Client: A phenylalanine sits between two methionines along one helical face of my target, a predicted transcriptional regulator from Paraburkholderia.

The target is: MTTVTICVESRDAMKAKFVAAMKGEAQGQFITFQSTSDLFRTMTPLRWELIAAMTGAGAMSIRELARRLDREQEQVHEDVRALLNVGVLDHAENEAVVFPYDVVHVDFTIEPKHVEEYRHR

My starting minibinder, 77 residues long, is: MSSKEIQEILKKMSPNELDKLYEELDKIMDKIEEILEKLAEANPDKKEEIEKLEYELEKAYYAMPNKLYKQLIRLKQ

Predicted starting complex, target first:
């Protein structure tokens, strides 16, 4: 079972995780955004539905994905492109795409006027 | 570039080489951000366009480790 954590971290924190992983330290699997605003701008409700459909499903074409979502292929292609650009989705063989995780965990802090403190990792 | 191609590159790269790559990338990012900040100050009427470029630059910076990190984990630690 493979879990990815979607989170918000500074450049320094993200870099530290990557270097630690290179040195052999267990760090888990992360997809990192620069801010909560960027996270929500990228991960729209329809894109969350797309990720849910791809979670644990293996590689598939954009046409097959659009069929499973019952959405227009051009709109799905746009969402796939955006998610590929930020590294949420991966390219696979034959122009297919894949989300190679079984579980998605989300961990971030929002700091409005009455925000609770959130520990950073 | 496929997952297998990325994994082959990572197998050939040492932690010191990756650390050095990041150091050079950070230097380049800092230089570009400095230039964009100066351009925004000098061109208030284009501030929104310049801030969009900064956003896209930072987004690309995060995208690289997002893409490489998952392949590193799959190669084993």
């Amino acid at each position: 079972m493979t879990t990815v954590t979607i989170c918000v971290e500074s450049r320094d924190a993200m870099k530290a995780k990557f270097v630690a992983a290179m040195k052999g330290e267990a760090q888990g699997q992360f997809i990192t955004f620069q801010s909560t605003s960027d996270l929500f701008r990228t991960m729209t409700p329809l894109r969350w539905e797309l990720i849910a459909a791809m979670t644990g499903a293996g590689a598939m074409s954009i046409r097959e994905l659009a069929r499973r979502l019952d959405r227009e292929q051009e709109q799905v292609h746009e969402d796939v492109r955006a998610l590929l650009n930020v590294g949420v989705l991966d390219h696979a063989e034959n122009e297919a795409v894949v989300f190679p995780y079984d579980v998605v965990h989300v961990d971030f802090t929002i700091e409005p006027k009455h925000v609770e403190e959130y520990r950073h990792r | 570039m496929s997952s297998k191609e990325i994994q082959e590159i990572l197998k050939k790269m040492s932690p010191n080489e990756l650390d050095k790559l990041y150091e050079e990338l950070d230097k380049i990012m800092d230089k570009i951000e400095e230039i964009l900040e100066k351009l925004a100050e000098a061109n208030p009427d284009k501030k929104e366009e310049i801030e969009k470029l900064e956003y896209e630059l930072e987004k690309a910076y995060y995208a690289m480790p997002n893409k490489l990190y998952k392949q590193l984990i799959r190669l084993k630690q």

Consultant: All the structures and binding effects we discuss are computed, not measured. Every swap is in the binder, and each mutant is built on and compared with the current lead.

Client: What do Y to K at position 55 and I to M at position 73, both in helix 3, do to the interaction?

Consultant: The starting design has no reliable pose, so its contacts are unknown. The predicted interaction loosens. The mutant cannot be placed either, and we keep the start.

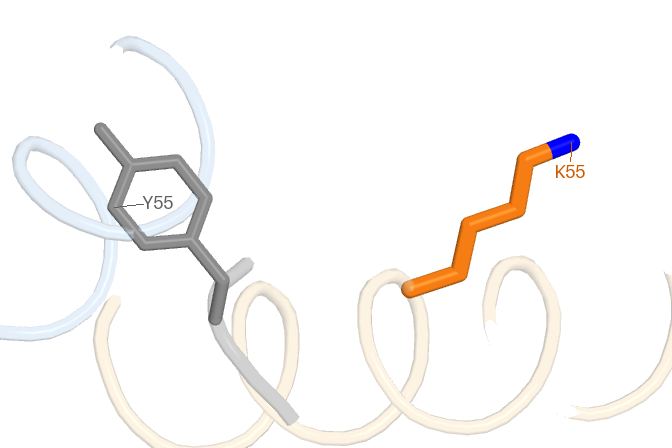
Y to K at position 55, with the old binder overlaid on the new pose, the old side chain gray and the new orange; target residues, blue in close-ups, are too distant to appear. These views use one predicted model apiece and draw its polar contacts as dashes; a bond that most other predictions lack is treated as absent in the text.

Client: Before I order A to V at position 63 and L to R at position 68, do they hurt?

Consultant: Neither helix 3 residue has known partners yet. Yes, predicted binding suffers. There is still no dependable pose to explain why, and the start stays.

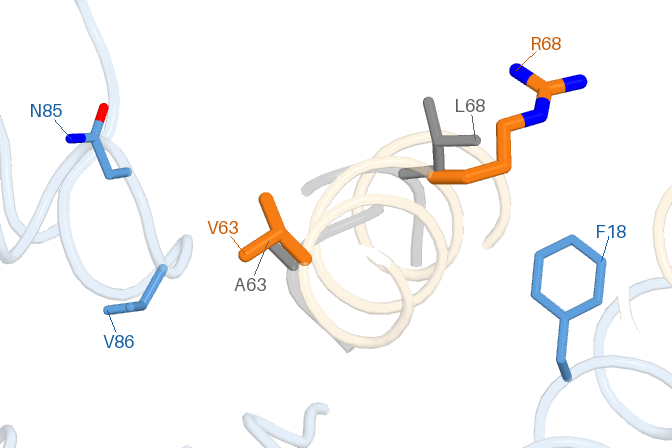
A to V at position 63 and L to R at position 68, with target F18, N85 and V86.

Client: Does Y to F at position 61, with I to M at position 73, help or hurt?

Consultant: Their original contacts are equally uncertain. The pair is predicted to hurt, and the binder remains unplaced, so we drop it.

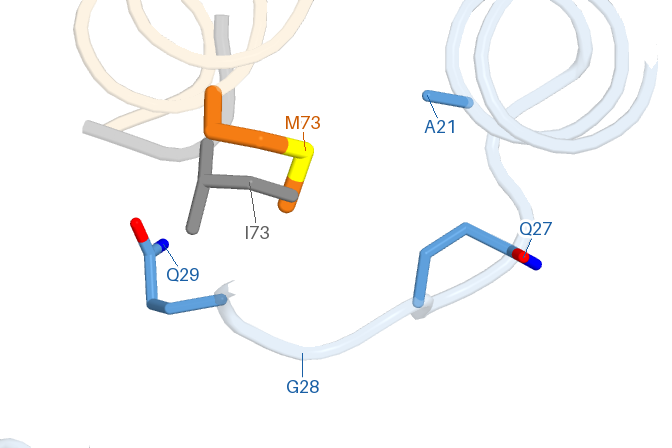
I to M at position 73, with target A21, Q27, G28 and Q29.

Client: Suppose someone swaps D to F at position 19 and Y to F at position 69. Is that an upgrade?

Consultant: These sit in helices 2 and 3, with no assignable contacts beforehand. Yes, a large predicted upgrade, and this becomes the current lead. A confident pose appears, with binder F19 against target F18, V19 and M22, and binder F69 against target K17, F18, Q27 and F30. Covering that greasy patch probably anchors the binder, though neither swap can take sole credit.

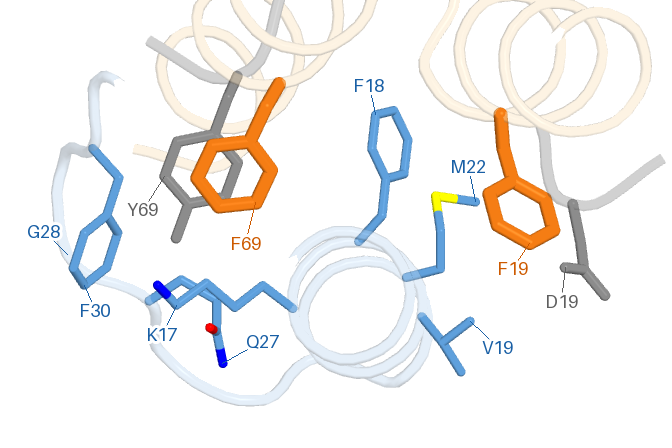
D to F at position 19 and Y to F at position 69, with target K17, F18, V19, M22 and F30.

Client: Does D to S at position 30 leave affinity intact?

Consultant: D30, in helix 2, forms a salt bridge with target R11. Yes, predicted affinity is intact. Serine hydrogen bonds to the same arginine, which may compensate. The current lead stands.

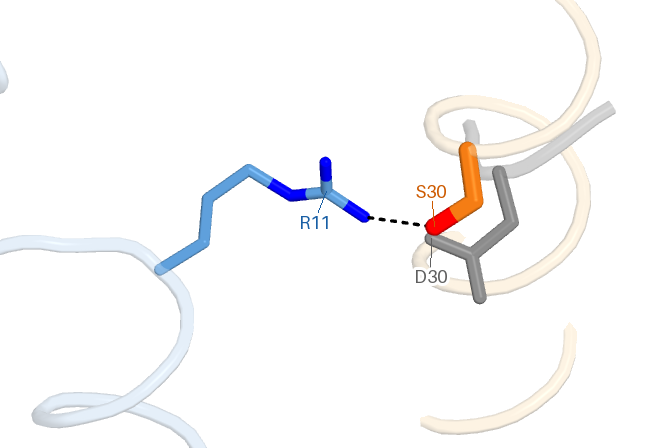
D to S at position 30, with target R11.

Client: What do S to I at position 3 and N to F at position 66 do?

Consultant: S3, in helix 1, hydrogen bonds to target H91. N66, in helix 3, touches target I31 and T32 and bonds to the T32 backbone. The modelled interaction loosens sharply. I3 now meets target L84 and N85, and F66 meets target F30, I31, T32 and G87. Greasy contact apparently cannot replace those hydrogen bonds, but either swap could be responsible. Neither is kept.

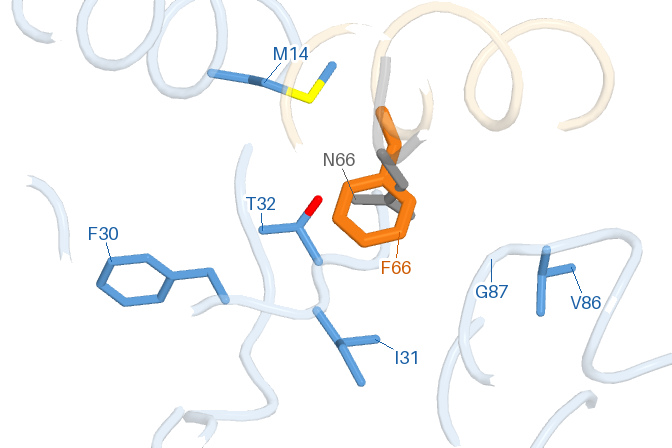
N to F at position 66, with target F30, I31, T32 and G87.

Client: Before L to M at position 68 goes on my order sheet, does it hurt?

Consultant: L68 rests on target F18. No, the prediction is essentially neutral. Methionine covers the same ring, presumably about as well, so leucine stays.

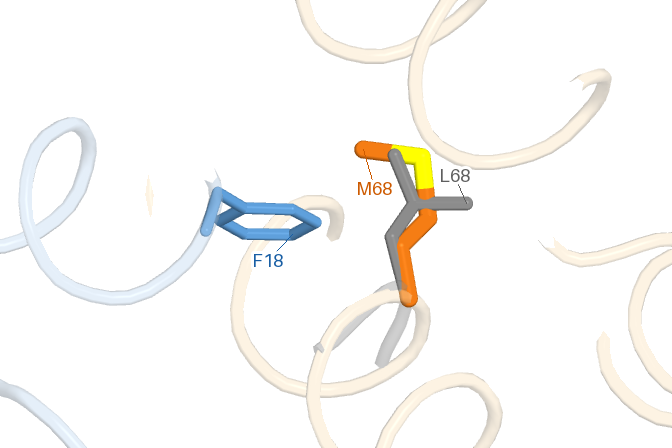
L to M at position 68, with target F18.

Client: Do Y to K at position 55 and F to Y at position 69 help or hurt?

Consultant: Y55 touches target Q34 and hydrogen bonds to target S35, while F69 lies among target K17, F18, Q27 and F30. They hurt badly in the prediction and are dropped. No reliable pose survives. The restored hydroxyl at 69 may be costly to bury, but losing Y55 could also matter.

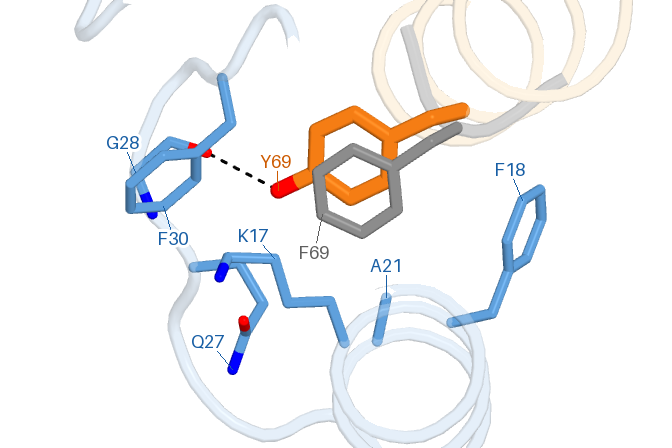
F to Y at position 69, with target K17, F18, Q27 and F30.

Client: Would F to Y at position 19 and Y to F at position 55 be an upgrade?

Consultant: F19 covers target F18, V19 and M22, and Y55 engages target Q34 and S35. No, the prediction is more of a wash. Y19 retains target F18 and M22, and F55 retains target Q34, suggesting that either ring serves at these positions. The current lead is unchanged.

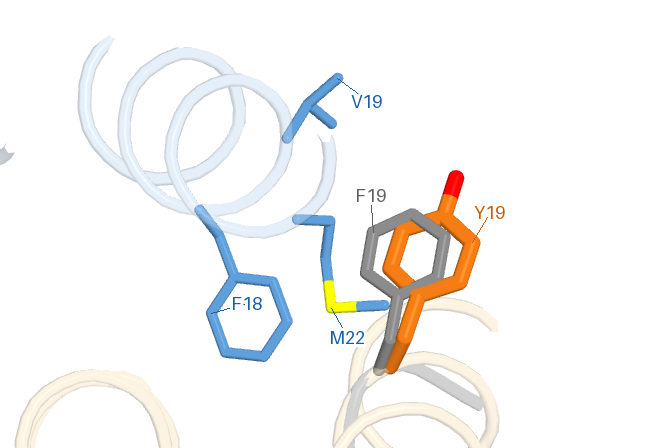
F to Y at position 19, with target F18, V19 and M22.

Client: Is affinity intact after A to G at position 63 and K to L at position 76?

Consultant: In helix 3, A63 grazes target N85 and V86, and K76 leans on target M22. Predicted affinity actually increases, making this the current lead. G63 still makes little contact, while L76 reaches target A21 and M22. Leucine plausibly suits that nonpolar edge better than lysine, though the swaps are not tested separately.

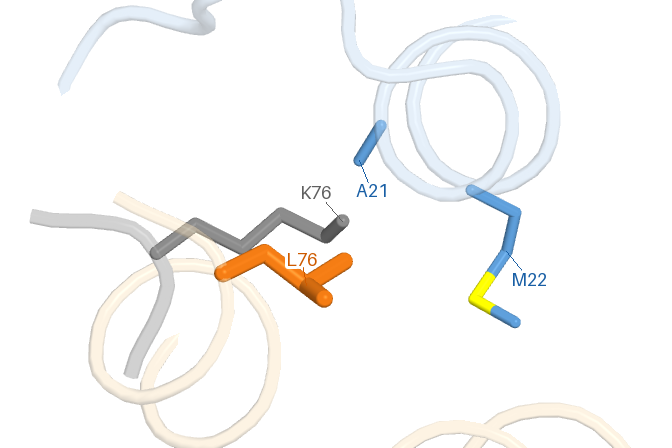
K to L at position 76, with target A21 and M22.

Client: What does P to M at position 15 do to the interaction?

Consultant: P15, at the start of helix 2, touches target M22. The computed interaction loosens, so proline stays. Methionine also touches that residue, but binder L76 loses it, and binder Q77 loses target A26 and Q27. The longer side chain may displace the end of helix 3.

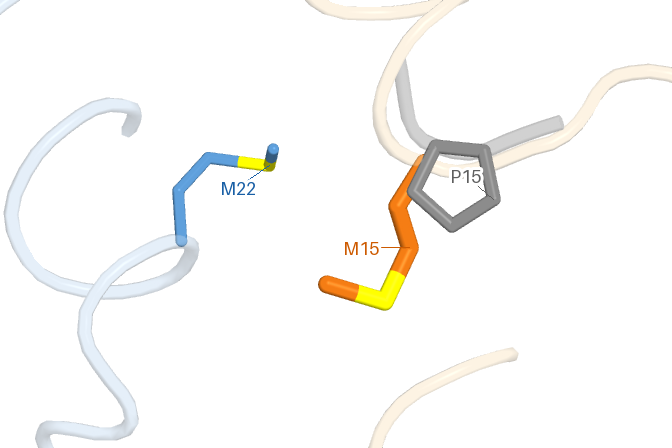
P to M at position 15, with target M22.

Client: Before I order Y to S at position 22 and F to L at position 69, do they hurt?

Consultant: Y22, in helix 2, lies against target K15 and F18 and bonds to the K15 backbone. F69 also contacts target F18 and its neighbours. Yes, predicted binding suffers severely, and we keep both rings. The pose becomes uncertain, probably because smaller side chains leave the patch underfilled, though their shares are unknown.

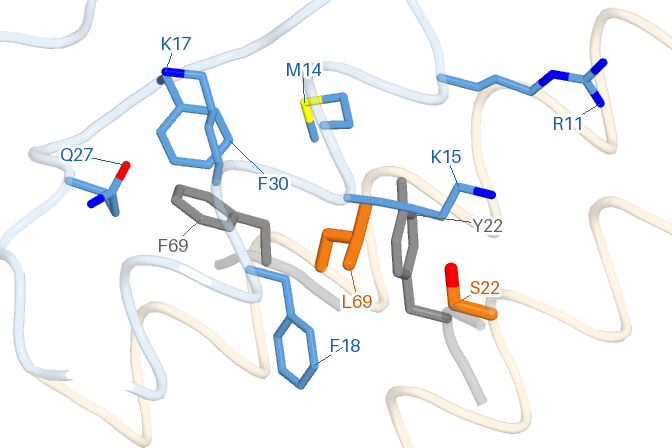
Y to S at position 22 and F to L at position 69, with target K15, K17, F18 and F30.

Client: Do K to R at position 4 and D to P at position 26 help or hurt?

Consultant: K4 has a backbone hydrogen bond with target H91 and a salt bridge with target E95. D26 makes both kinds of bond with target R11. The swaps neither help nor hurt in the prediction, and are not kept. R4 retains target H91 and adds a bond to the target's A92 backbone, perhaps offsetting P26, which scarcely reaches target R11.

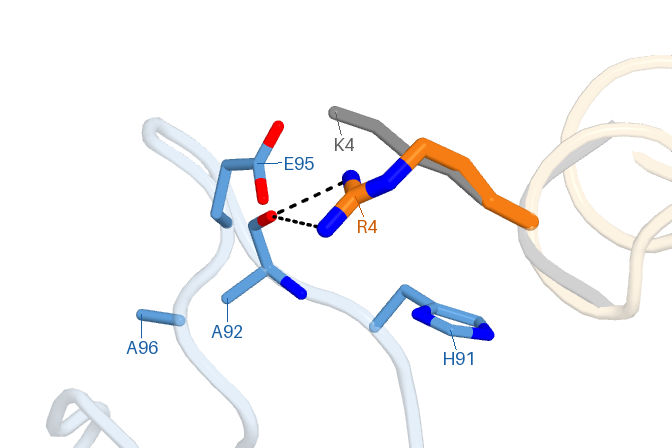
K to R at position 4, with target H91, A92 and E95.

Client: Suppose someone swaps P to F at position 65. An upgrade?

Consultant: P65, within helix 3, touches only target M14. Yes, a predicted upgrade, and it becomes the current lead. F65 spans target M14, F18 and T32. The ring probably fills spare hydrophobic space, and removing proline may also steady the helix.

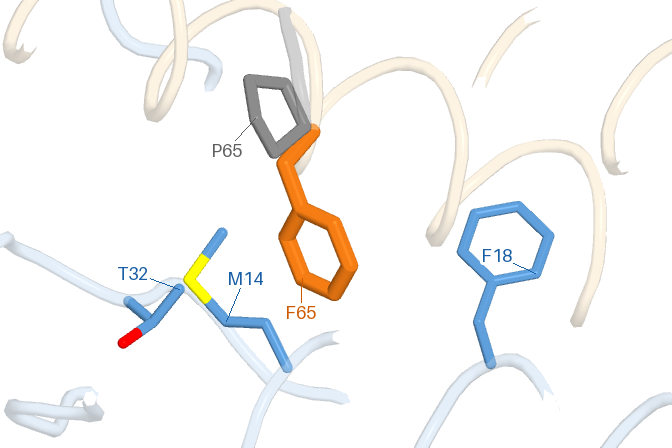
P to F at position 65, with target M14, F18 and T32.

Client: Do K to R at position 59 and K to M at position 67 leave affinity intact?

Consultant: In helix 3, K59 pairs with target D38 and hydrogen bonds to target T42. K67 touches target N85 and G87, bonding to the N85 backbone. Yes, expected affinity holds. R59 preserves both bonds and M67 still touches target N85, so the lost backbone bond seems dispensable. The current lead stands.

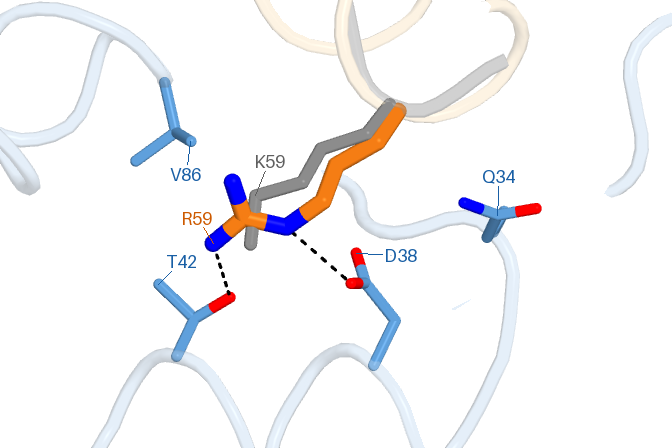
K to R at position 59, with target D38 and T42.

Client: What do L to S at position 25 and M to L at position 29 do?

Consultant: In helix 2, L25 has no lasting target contact and M29 just brushes target R11. Nothing notable happens, as the modelled interaction holds. L29 settles against that arginine and S25 stays clear, so both positions look peripheral. Neither swap is kept.

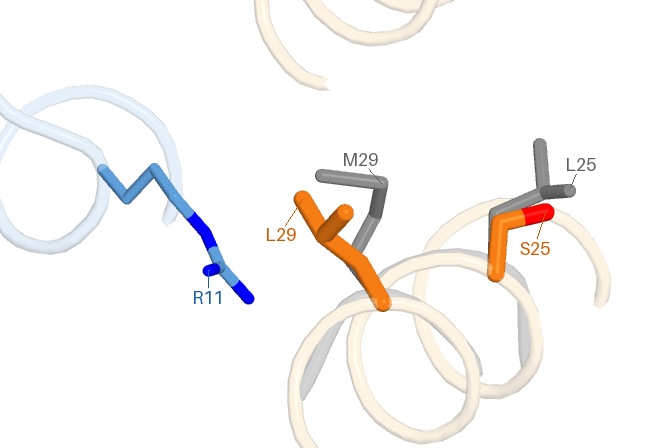
L to S at position 25 and M to L at position 29, with target R11.

Client: If I order N to D at position 16 with K to R at position 59, does binding suffer?

Consultant: N16 skims target M22, and K59 holds target D38 and T42. No, the pair is predicted to be neutral. D16 remains marginal and R59 keeps the charge pairing, which likely explains it. We carry neither forward.

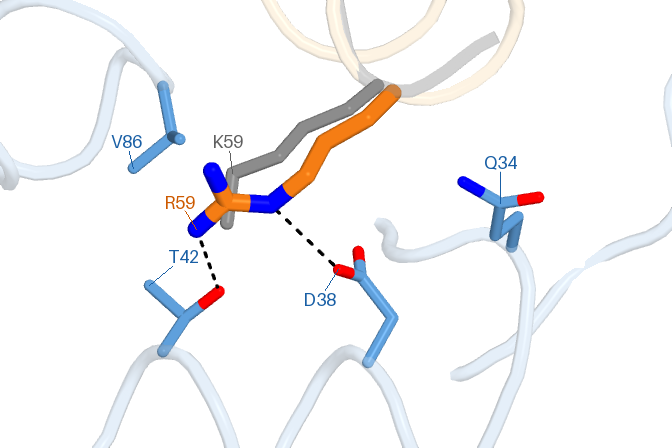
K to R at position 59, with target Q34, D38, T42 and V86.

Client: Does Y to K at position 55 alone help or hurt?

Consultant: Y55 now lies against target Q34 and D38, hydrogen bonding to the latter. The swap hurts predicted binding greatly and is dropped. K55 sits near target R41, and binder S3 and K4 lose their bonds to target H91. Charge repulsion and the missing ring are likely causes, since phenylalanine is tolerated here in an earlier pair.

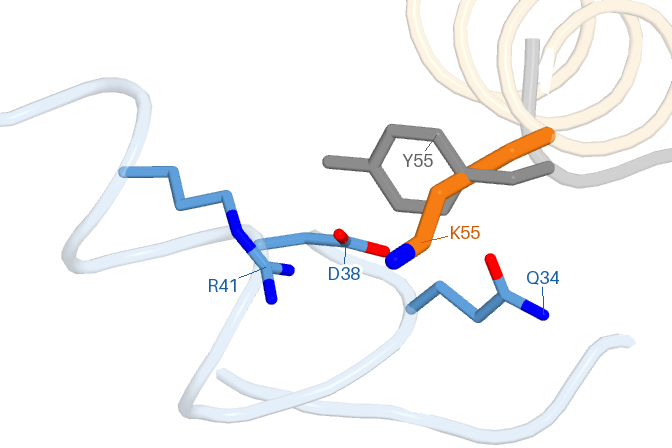
Y to K at position 55, with target Q34, D38 and R41.

Client: Which design comes out best?

Consultant: The one carrying F19, G63, F65, F69 and L76, which is predicted to bind far better than the start: MSSKEIQEILKKMSPNELFKLYEELDKIMDKIEEILEKLAEANPDKKEEIEKLEYELEKAYYGMFNKLFKQLIRLLQ

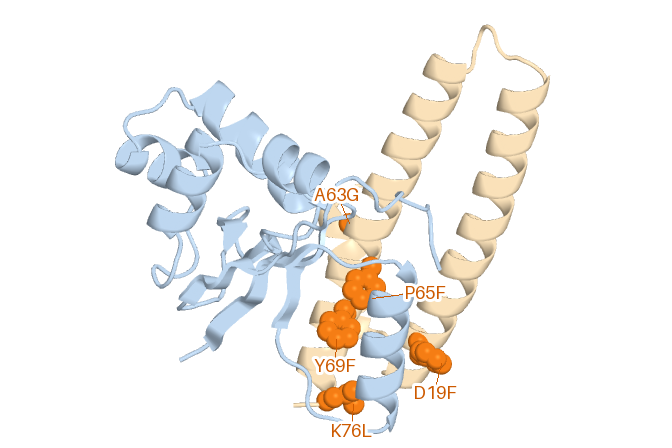
The final complex, with the target pale blue, the binder pale orange and side chains differing from the start as orange spheres.

Client: So what does this target want from a binder?

Consultant: The predictions favor hydrophobic cover for target F18 and the flanking M14 and M22. On the binder, that means an aromatic ring at 19, phenylalanine at 65 and 69, tyrosine at 22, proline at 15, leucine or methionine at 68, and probably leucine at 76. Around that core, they favor a ring at 55, a positive charge at 59 facing target D38, and hydrogen bonding side chains at 3 and 66. The acids facing target R11 appear more forgiving.

They argue against lysine at 55 and methionine at 15. On evidence from paired swaps only, they also discourage shrinking 22 and 69, adding a hydroxyl at 69, and making 3 and 66 greasy.